# Reshaping a minibinder for the ribonuclease VapC

The target is the bacterial ribonuclease VapC.

Target sequence: MIGLDTGFFVELLRGRLDAIEIWRQLVEGEKEAVVSCLTLFELERLSLKGAISGSEILIEGIEAVCSILWIGTPELPSQAARLSHGLGIPAFDSLILASFLAADITAVYTTDSHLESYREKGVNIIRI

Starting minibinder: SEERERARALIESAARFARSISDSQLRKLSAALFLLIRIALNVLDSEVAVELESILEEYMSASPSEKRAVFERAVDLLERKIEENA

A model of the two together, with the target as the first chain:
């Protein structure tokens, strides 16, 4: 079970071959992945800003082949607030990281620029 | 090339996967179509991108019962375009 963040999907949309291969593995059931509900929000916002296109079909695909991590308890926002404060990272990044930690995700596919703070919390970053 | 061989294998895989999808899992067809589009944009020209965008619009507006037929047309287009560029 791997975690995928917004940076992974941006690279997938850009046509990065490593990301395409991971997506193929998810489509064909060779891998299982979790995605924070906040990544769905971010992809929709990027589409509304005109920064990406093709997000509607991608979001349908994510809902079909990934497990969505929802925020259903107060402990998750509290943990995210502590991560944001302690690591000096933006709110959305801290909520995504907290979601992965709460789901016991220890490996995340992402771009380096998004998740250096994940390494400080013991999450293995699998670079694409 | 190695990229084209990989693209052909991915298209074949996606087509095989789509044929196995039950009606209760039609959203997986969207995941496979997205895969095909990303493959096409990596290995084929911009003319393919225009044709695929037309098919994608049709797919997104199609009824659930029509989505498979639209998906199959995307596969047929890509298989033909890869043959032409081989």
């Amino acid at each position: 079970m791997i975690g995928l963040d917004t940076g992974f999907f941006v690279e997938l949309l850009r046509g990065r071959l490593d990301a395409i291969e991971i997506w193929r593995q998810l489509v064909e059931g060779e891998k299982e992945a979790v995605v924070s509900c906040l990544t769905l929000f971010e992809l929709e916002r990027l589409s509304l800003k005109g920064a990406i296109s093709g997000s509607e079909i991608l979001i349908e695909g994510i809902e079909a082949v990934c497990s969505i991590l929802w925020i259903g308890t107060p402990e998750l926002p509290s943990q995210a607030a502590r991560l944001s404060h302690g690591l000096g990272i933006p709110a959305f990044d801290s909520l995504i990281l907290a979601s992965f930690l709460a789901a016991d995700i220890t490996a995340v596919y992402t771009t380096d620029s998004h998740l250096e703070s994940y390494r400080e919390k013991g999450v293995n970053i699998i670079r694409i | 090339s190695e990229e084209r061989e990989r693209a052909r294998a991915l298209i074949e895989s996606a087509a095989r996967f789509a044929r196995s999808i039950s009606d209760s899992q039609l959203r997986k067809l969207s995941a496979a179509l997205f895969l095909l589009i990303r493959i096409a944009l990596n290995v084929l020209d911009s003319e393919v991108a225009v044709e695929l965008e037309s098919i994608l619009e049709e797919y997104m507006s199609a009824s659930p019962s029509e989505k498979r037929a639209v998906f199959e047309r995307a596969v047929d287009l890509l298989e033909r375009k890869i043959e032409e560029n081989a």

All structures and changes in binding described here are computed predictions, not measurements.

## 1. Glu3Leu and Arg38Gln

Bottom line on swapping in Glu3Leu and Arg38Gln: predicted binding is about the same as for the parent, the best design so far, which stays in place. In the binder's first helix, Leu3 rests on target Leu17, which glutamate only grazed. In the second, Gln38 keeps arginine's contact with target Ile20 but gives up target Leu13, including a backbone hydrogen bond. The gain and loss may offset each other.

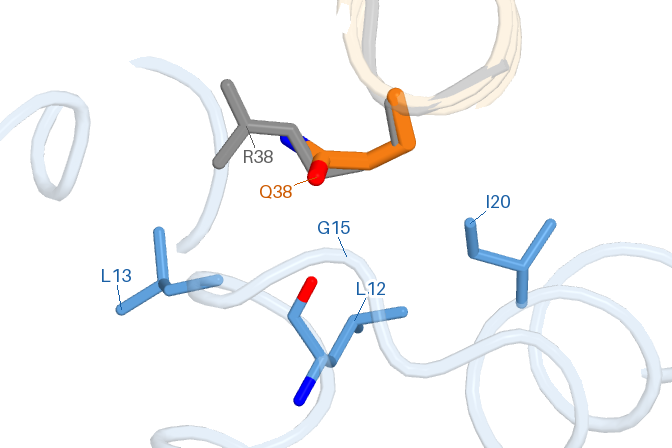
Arg38Gln near target Leu12, Leu13, Gly15 and Ile20, with the old side chain gray, the new one orange and target residues blue. These views use one predicted model apiece and draw its polar contacts as dashes; only those that persist from model to model count as bonds in the text.

## 2. Phe17Ile and Phe34Tyr

Phe17Ile with Phe34Tyr has a large predicted consequence for complex formation: a loss. The binder shifts, and its residue 17 moves from target Val27 to Glu28. Phe34 sits among the target's Leu12, Leu13, Trp23, Ile57 and Leu58, whereas Tyr34 retains only Ile57. A hydroxyl plausibly suits this greasy pocket poorly, though either swap could be responsible.

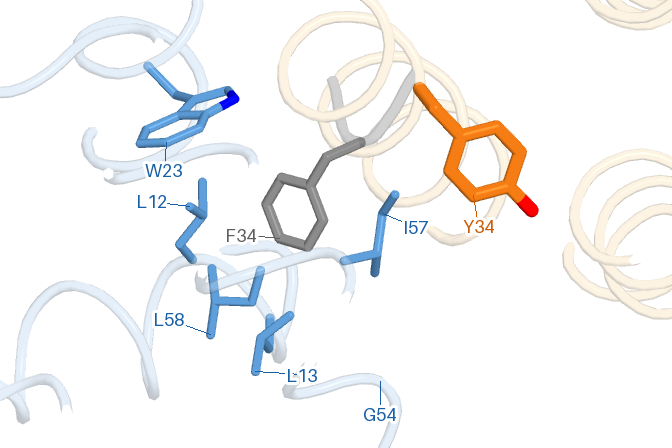
Phe34Tyr with target Leu12, Leu13, Trp23, Ile57 and Leu58.

## 3. Leu35Arg and Leu56Ile

Think of Leu35Arg plus Leu56Ile as a major downgrade to predicted binding. The parent's Leu35 lies against target Trp23 and Arg24, and its Leu56, in the third helix, meets target Ile57. The variant cannot be placed reliably, so its contacts are unknown. Putting a positive charge beside the target's Arg24 is one possible problem.

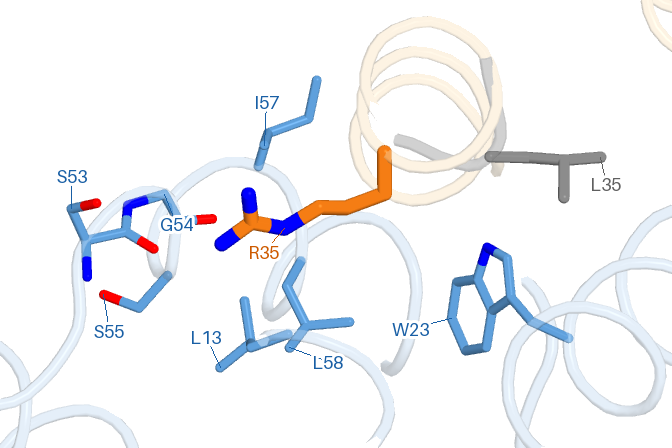
Leu35Arg, laid onto the parent's pose, with target Leu13, Trp23, Ile57 and Leu58.

## 4. Ala32Leu and Leu35Phe

Against the parent, Ala32Leu and Leu35Phe are predicted to make a far poorer binder. Ala32 brushed target Val27, but Leu32 finds no lasting partner. Phe35 loses leucine's hold on target Trp23 and Arg24 and only skims target Leu12. The binder's Ala31 also leaves target Gly61 and Val65, suggesting that the added bulk prevents the second helix from seating closely.

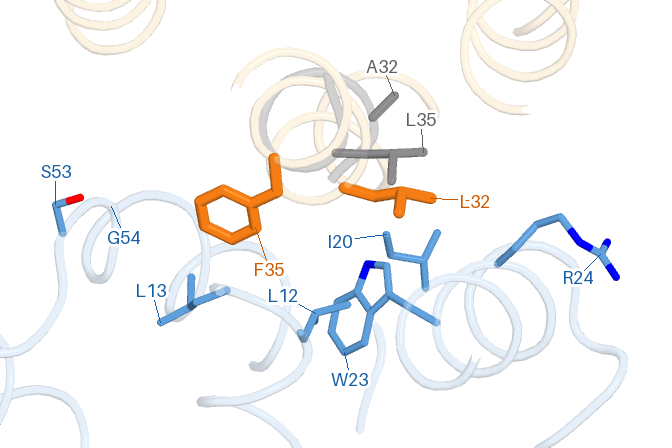
Leu35Phe and Ala32Leu, with the parent laid onto the variant's pose, near target Leu12, Trp23 and Arg24.

## 5. Arg38Gln and Asn42Ile

Bottom line on Arg38Gln with Asn42Ile: modelled binding is essentially unaffected. Gln38 again keeps only target Ile20. Ile42 trades asparagine's backbone hydrogen bond to target Gly15, and its contact with Leu17, for nonpolar contact with target Gly15 and Ile20. With two neutral variants lacking it, Arg38 looks dispensable. The parent is retained.

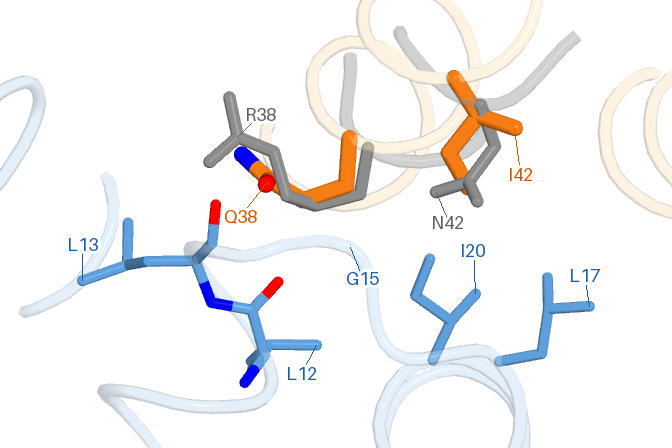
Arg38Gln and Asn42Ile beside target Leu13, Gly15, Leu17 and Ile20.

## 6. Arg27Lys and Arg38Thr

For complex formation, Arg27Lys with Arg38Thr brings a predicted gain, and this variant becomes the parent. Lys27 gives up arginine's salt bridge to target Glu63 and lightly touches target Glu60 and Ala64. Thr38 leaves target Leu13 and Ile20 for Leu12, while the binder's Asn42 loses its hydrogen bond.

The binder's Arg6, Leu10 and Ile37 newly reach target Leu17, Ile20 and Ile57, respectively. Shorter side chains may let the helices settle better, but the two swaps cannot be credited separately.

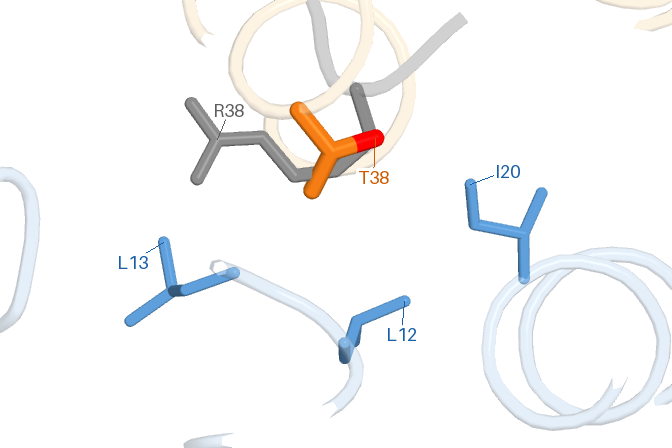
Arg38Thr with target Leu12, Leu13 and Ile20.

## 7. Phe17His and Met60Leu

Think of Phe17His plus Met60Leu as a predicted upgrade to binding; both swaps carry forward. Histidine keeps phenylalanine's contacts with target Val27 and Glu28, and its polar ring adds a hydrogen bond to the Val27 backbone. In the third helix, Leu60 covers target Glu56 and Ile57 as methionine did.

Elsewhere, a few nonpolar contacts come and go, and the binder's Asn42 regains its bond to target Gly15. The histidine bond is an appealing explanation, although it is not tested alone.

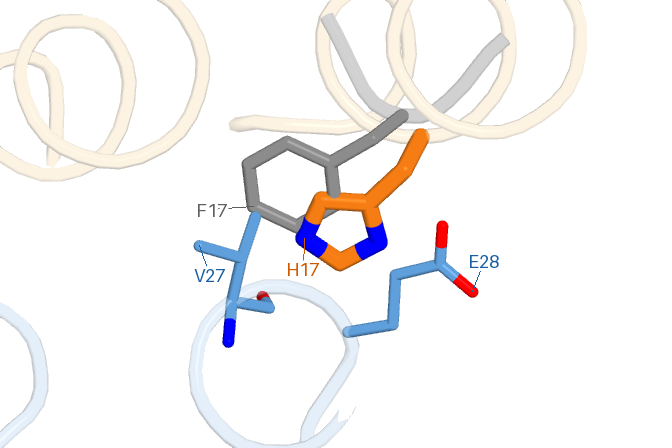
Phe17His beside target Val27 and Glu28.

## 8. Ser13Thr and Ala14Ser

Against the parent, Ser13Thr and Ala14Ser are predicted to weaken binding. Ser13 hydrogen-bonds to target Glu28, whereas Thr13 only grazes it despite also having a hydroxyl. Ser14 adds just a faint touch on target Arg24, from which the binder's Leu10 pulls away. This face of the first helix may have little room for larger groups.

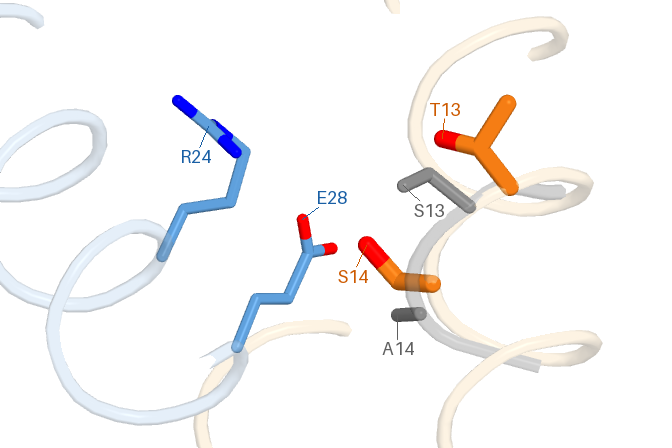
Ser13Thr and Ala14Ser with target Arg24 and Glu28.

## 9. Lys28Ile and Leu56Ala

Bottom line on Lys28Ile with Leu56Ala: predicted binding improves, giving a new parent. Lys28 skimmed target Ala64 and Val65, while Ile28 sits against Val65, a good nonpolar match. Ala56 makes firmer contact with target Ile57 than the larger leucine did.

The binder's Glu53 also gains a hydrogen bond to target Ser53, hinting that the third helix can approach more closely. Target Trp23 exchanges contact with the binder's Phe34 for contact with its Ala31.

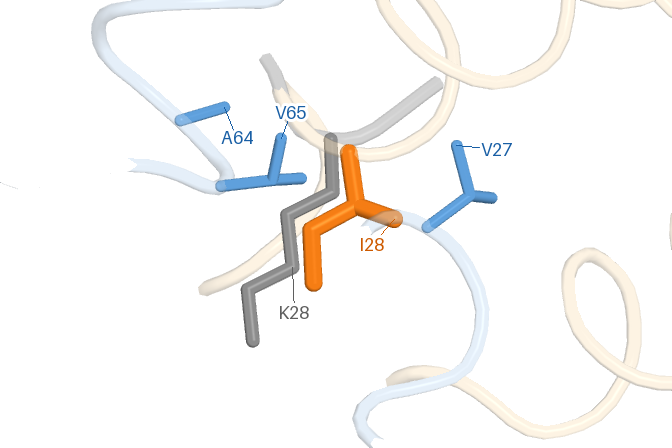
Lys28Ile near target Val27, Ala64 and Val65.

## 10. Lys27Glu and Leu33Ala

The computed consequence of Lys27Glu and Leu33Ala for complex formation is a large loss. Lys27 lies against target Glu60, but Glu27 has no consistent partner, possibly because the like charges repel. Residue 33 exchanges a light touch on target Ile57 for one on Val27. The binder shifts, and its Ser13 and His17 lose their hydrogen bonds.

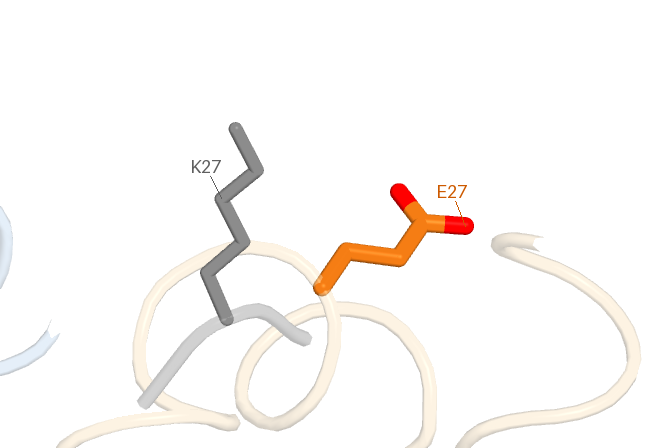
Lys27Glu, with the parent laid onto the variant's pose and no target residue close enough to draw.

## 11. Ser13Lys and Phe34Met

Think of Ser13Lys plus Phe34Met as a severe downgrade in modelled binding. The binder adopts another pose, in which Lys13 fails to replace serine's bond to target Glu28, despite its opposite charge. Met34 leaves target Leu12, Leu13 and Leu58 and merely brushes Ile57 and Glu60. With both sites disturbed, neither swap can take all the blame.

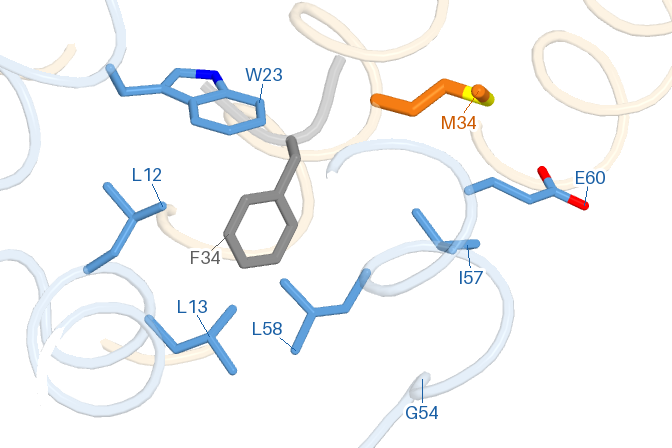
Phe34Met with target Leu12, Leu13, Ile57, Leu58 and Glu60.

## 12. Leu10Phe and Ser30Leu

Against the parent, Leu10Phe and Ser30Leu are expected to leave a much poorer binder, with no dependable placement on the target. In the parent, Leu10 leans on target Arg24, while Ser30 touches target Ile57 and hydrogen-bonds to Glu60. Leucine cannot make that side-chain bond, and both replacements may crowd the interface.

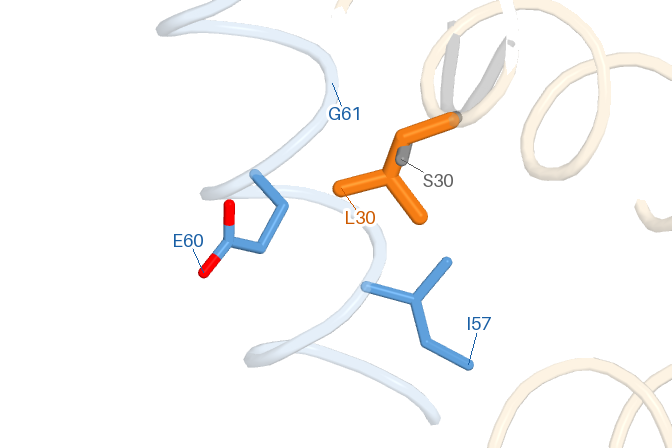
Ser30Leu beside target Ile57, Glu60 and Gly61.

## 13. Ile28Arg and Phe34Ile

Bottom line on Ile28Arg with Phe34Ile: predicted binding hardly changes, so the parent stays. Arg28 keeps the contact with target Val65 and adds hydrogen bonds to the backbone at target Val27 and Ala64. Ile34 holds on to target Leu58, exchanging Leu12 and Leu13 for Trp23 and Ile57. An aromatic ring therefore seems optional here, although Arg28 could be masking a cost.

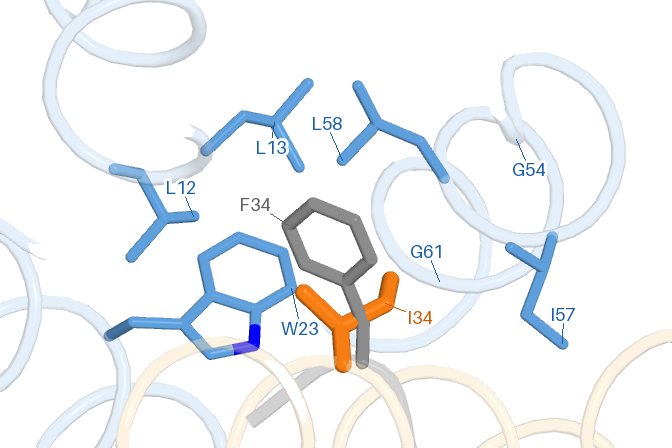
Phe34Ile among target Leu12, Leu13, Trp23, Ile57 and Leu58.

## 14. Lys27Phe and Ala31Gln

Lys27Phe with Ala31Gln carries a heavy predicted loss for complex formation. Ala31 nestles among target Trp23, Gly61 and Val65, with its backbone hydrogen-bonded to Trp23. In the variant's different pose, Gln31 loses all of these and Phe27 leaves target Glu60, with both meeting target Ala64 instead. Glutamine is probably too large for alanine's niche.

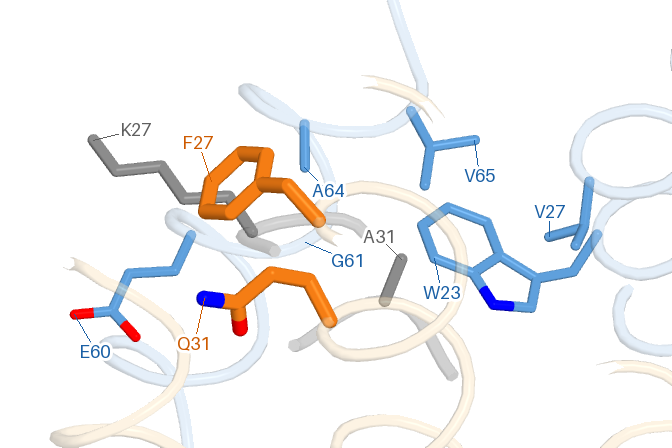
Ala31Gln and Lys27Phe near target Trp23, Glu60, Gly61, Ala64 and Val65.

## 15. Ala31Asn and Asn42Trp

Think of Ala31Asn plus Asn42Trp as a steep downgrade to computed binding. Asn31 leaves alanine's niche for target Ile57 and a hydrogen bond to Glu60. Trp42 abandons target Gly15 and Ile20 for Arg14. The binder shifts, breaking its His17 bond to target Val27. New contacts evidently need not compensate for a disturbed fit.

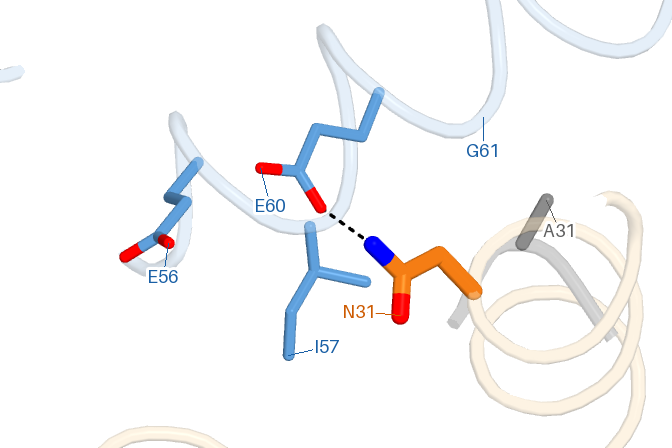
Ala31Asn, with the parent laid onto the variant's pose, near target Ile57, Glu60 and Gly61.

## 16. Leu10Pro and Ala56Arg

Against the parent, Leu10Pro and Ala56Arg are predicted to leave a far weaker binder. Pro10 loses leucine's contact with target Arg24, and proline, lacking a backbone NH, may distort the first helix. Arg56 still meets target Ile57, but the binder's Ser30 no longer does, and its Ile28 parts from target Val65.

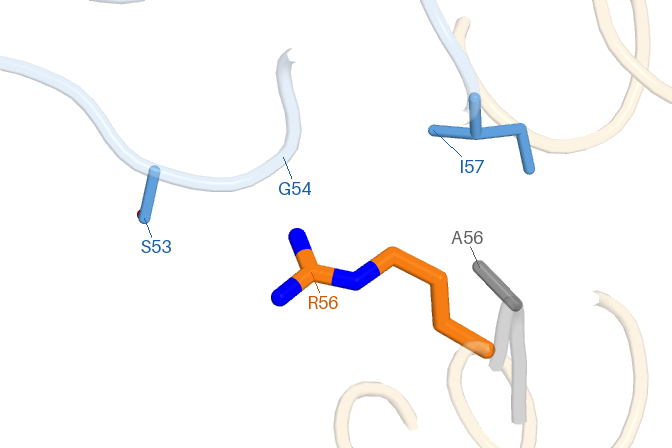
Ala56Arg with target Ser53, Gly54 and Ile57.

## 17. Ser30Asp and Ala56Met

Bottom line on Ser30Asp with Ala56Met: much poorer predicted binding. Asp30 stays against target Ile57 and Glu60, but replaces serine's hydrogen bond with a negative charge close to Glu60, a likely source of repulsion. Met56 keeps alanine's contact with target Ile57. Farther away, the binder's Asn42 loses its grip on target Gly15 and Ile20.

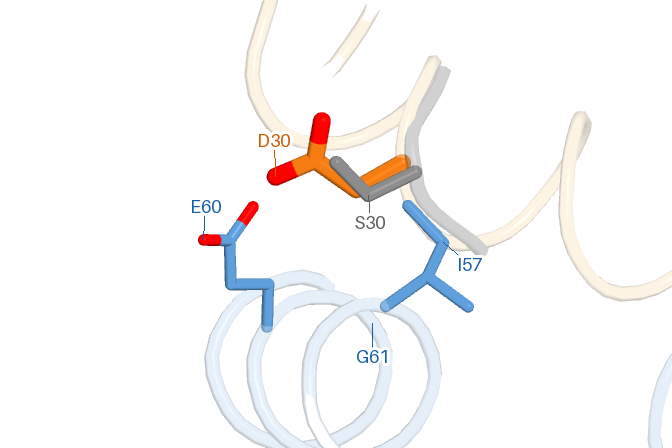
Ser30Asp beside target Ile57, Glu60 and Gly61.

## 18. Ile28Lys and Asn42Ile

For complex formation, Ile28Lys with Asn42Ile means a predicted loss. The restored Lys28 only skims target Ala64 and Val65. Ile42 keeps target Ile20 and reaches Leu17, but forfeits the hydrogen bond to Gly15. Because Asn42Ile was tolerated in variant 5, suspicion falls on the lysine, although that earlier variant had a different parent and partner swap.

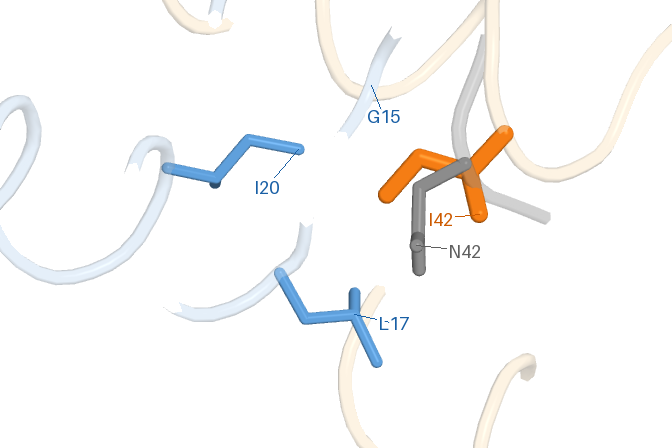
Asn42Ile with target Gly15, Leu17 and Ile20.

## What VapC wants from a binder

The best design is variant 9, which accumulates Phe17His, Arg27Lys, Lys28Ile, Arg38Thr, Leu56Ala and Met60Leu. It is predicted to bind far better than the starting design, with a confidently modelled interface.

Final sequence: SEERERARALIESAARHARSISDSQLKILSAALFLLITIALNVLDSEVAVELESIAEEYLSASPSEKRAVFERAVDLLERKIEENA

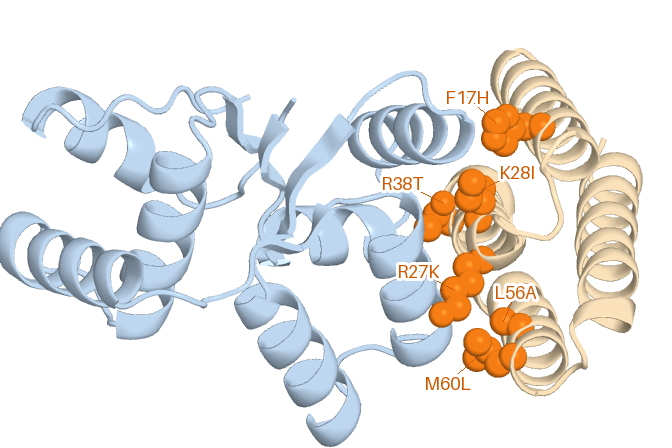
The final complex, with the target pale blue, the binder pale orange and side chains that differ from the start as orange spheres.

Since swaps come in pairs, preferences at single positions remain inferences. Along the binder's second helix, the predictions favor a close, largely nonpolar fit: tiny Ala31 against target Trp23, Gly61 and Val65, Phe34 in the pocket lined by target leucines, and Leu35 on target Trp23 and Arg24. Ile28 suits target Val65, and compact Thr38 suits target Leu12 and Ile20. Arg28 and Ile34 together are a tolerated alternative. On the third helix, small Ala56 joins Tyr59 and Leu60 around target Ile57.

Around this core, the predictions favor modestly sized hydrogen-bonding residues. The binder's Ser13 pairs with target Glu28, Ser30 with target Glu60, and His17 and Asn42 with the target backbone at Val27 and Gly15.

They disfavor variants that put acidic residues at binder positions 27 or 30, near target Glu60, or that enlarge positions 13, 30, 31 or 35. Tyrosine or methionine at 34 and proline in the first helix are also best avoided on this evidence.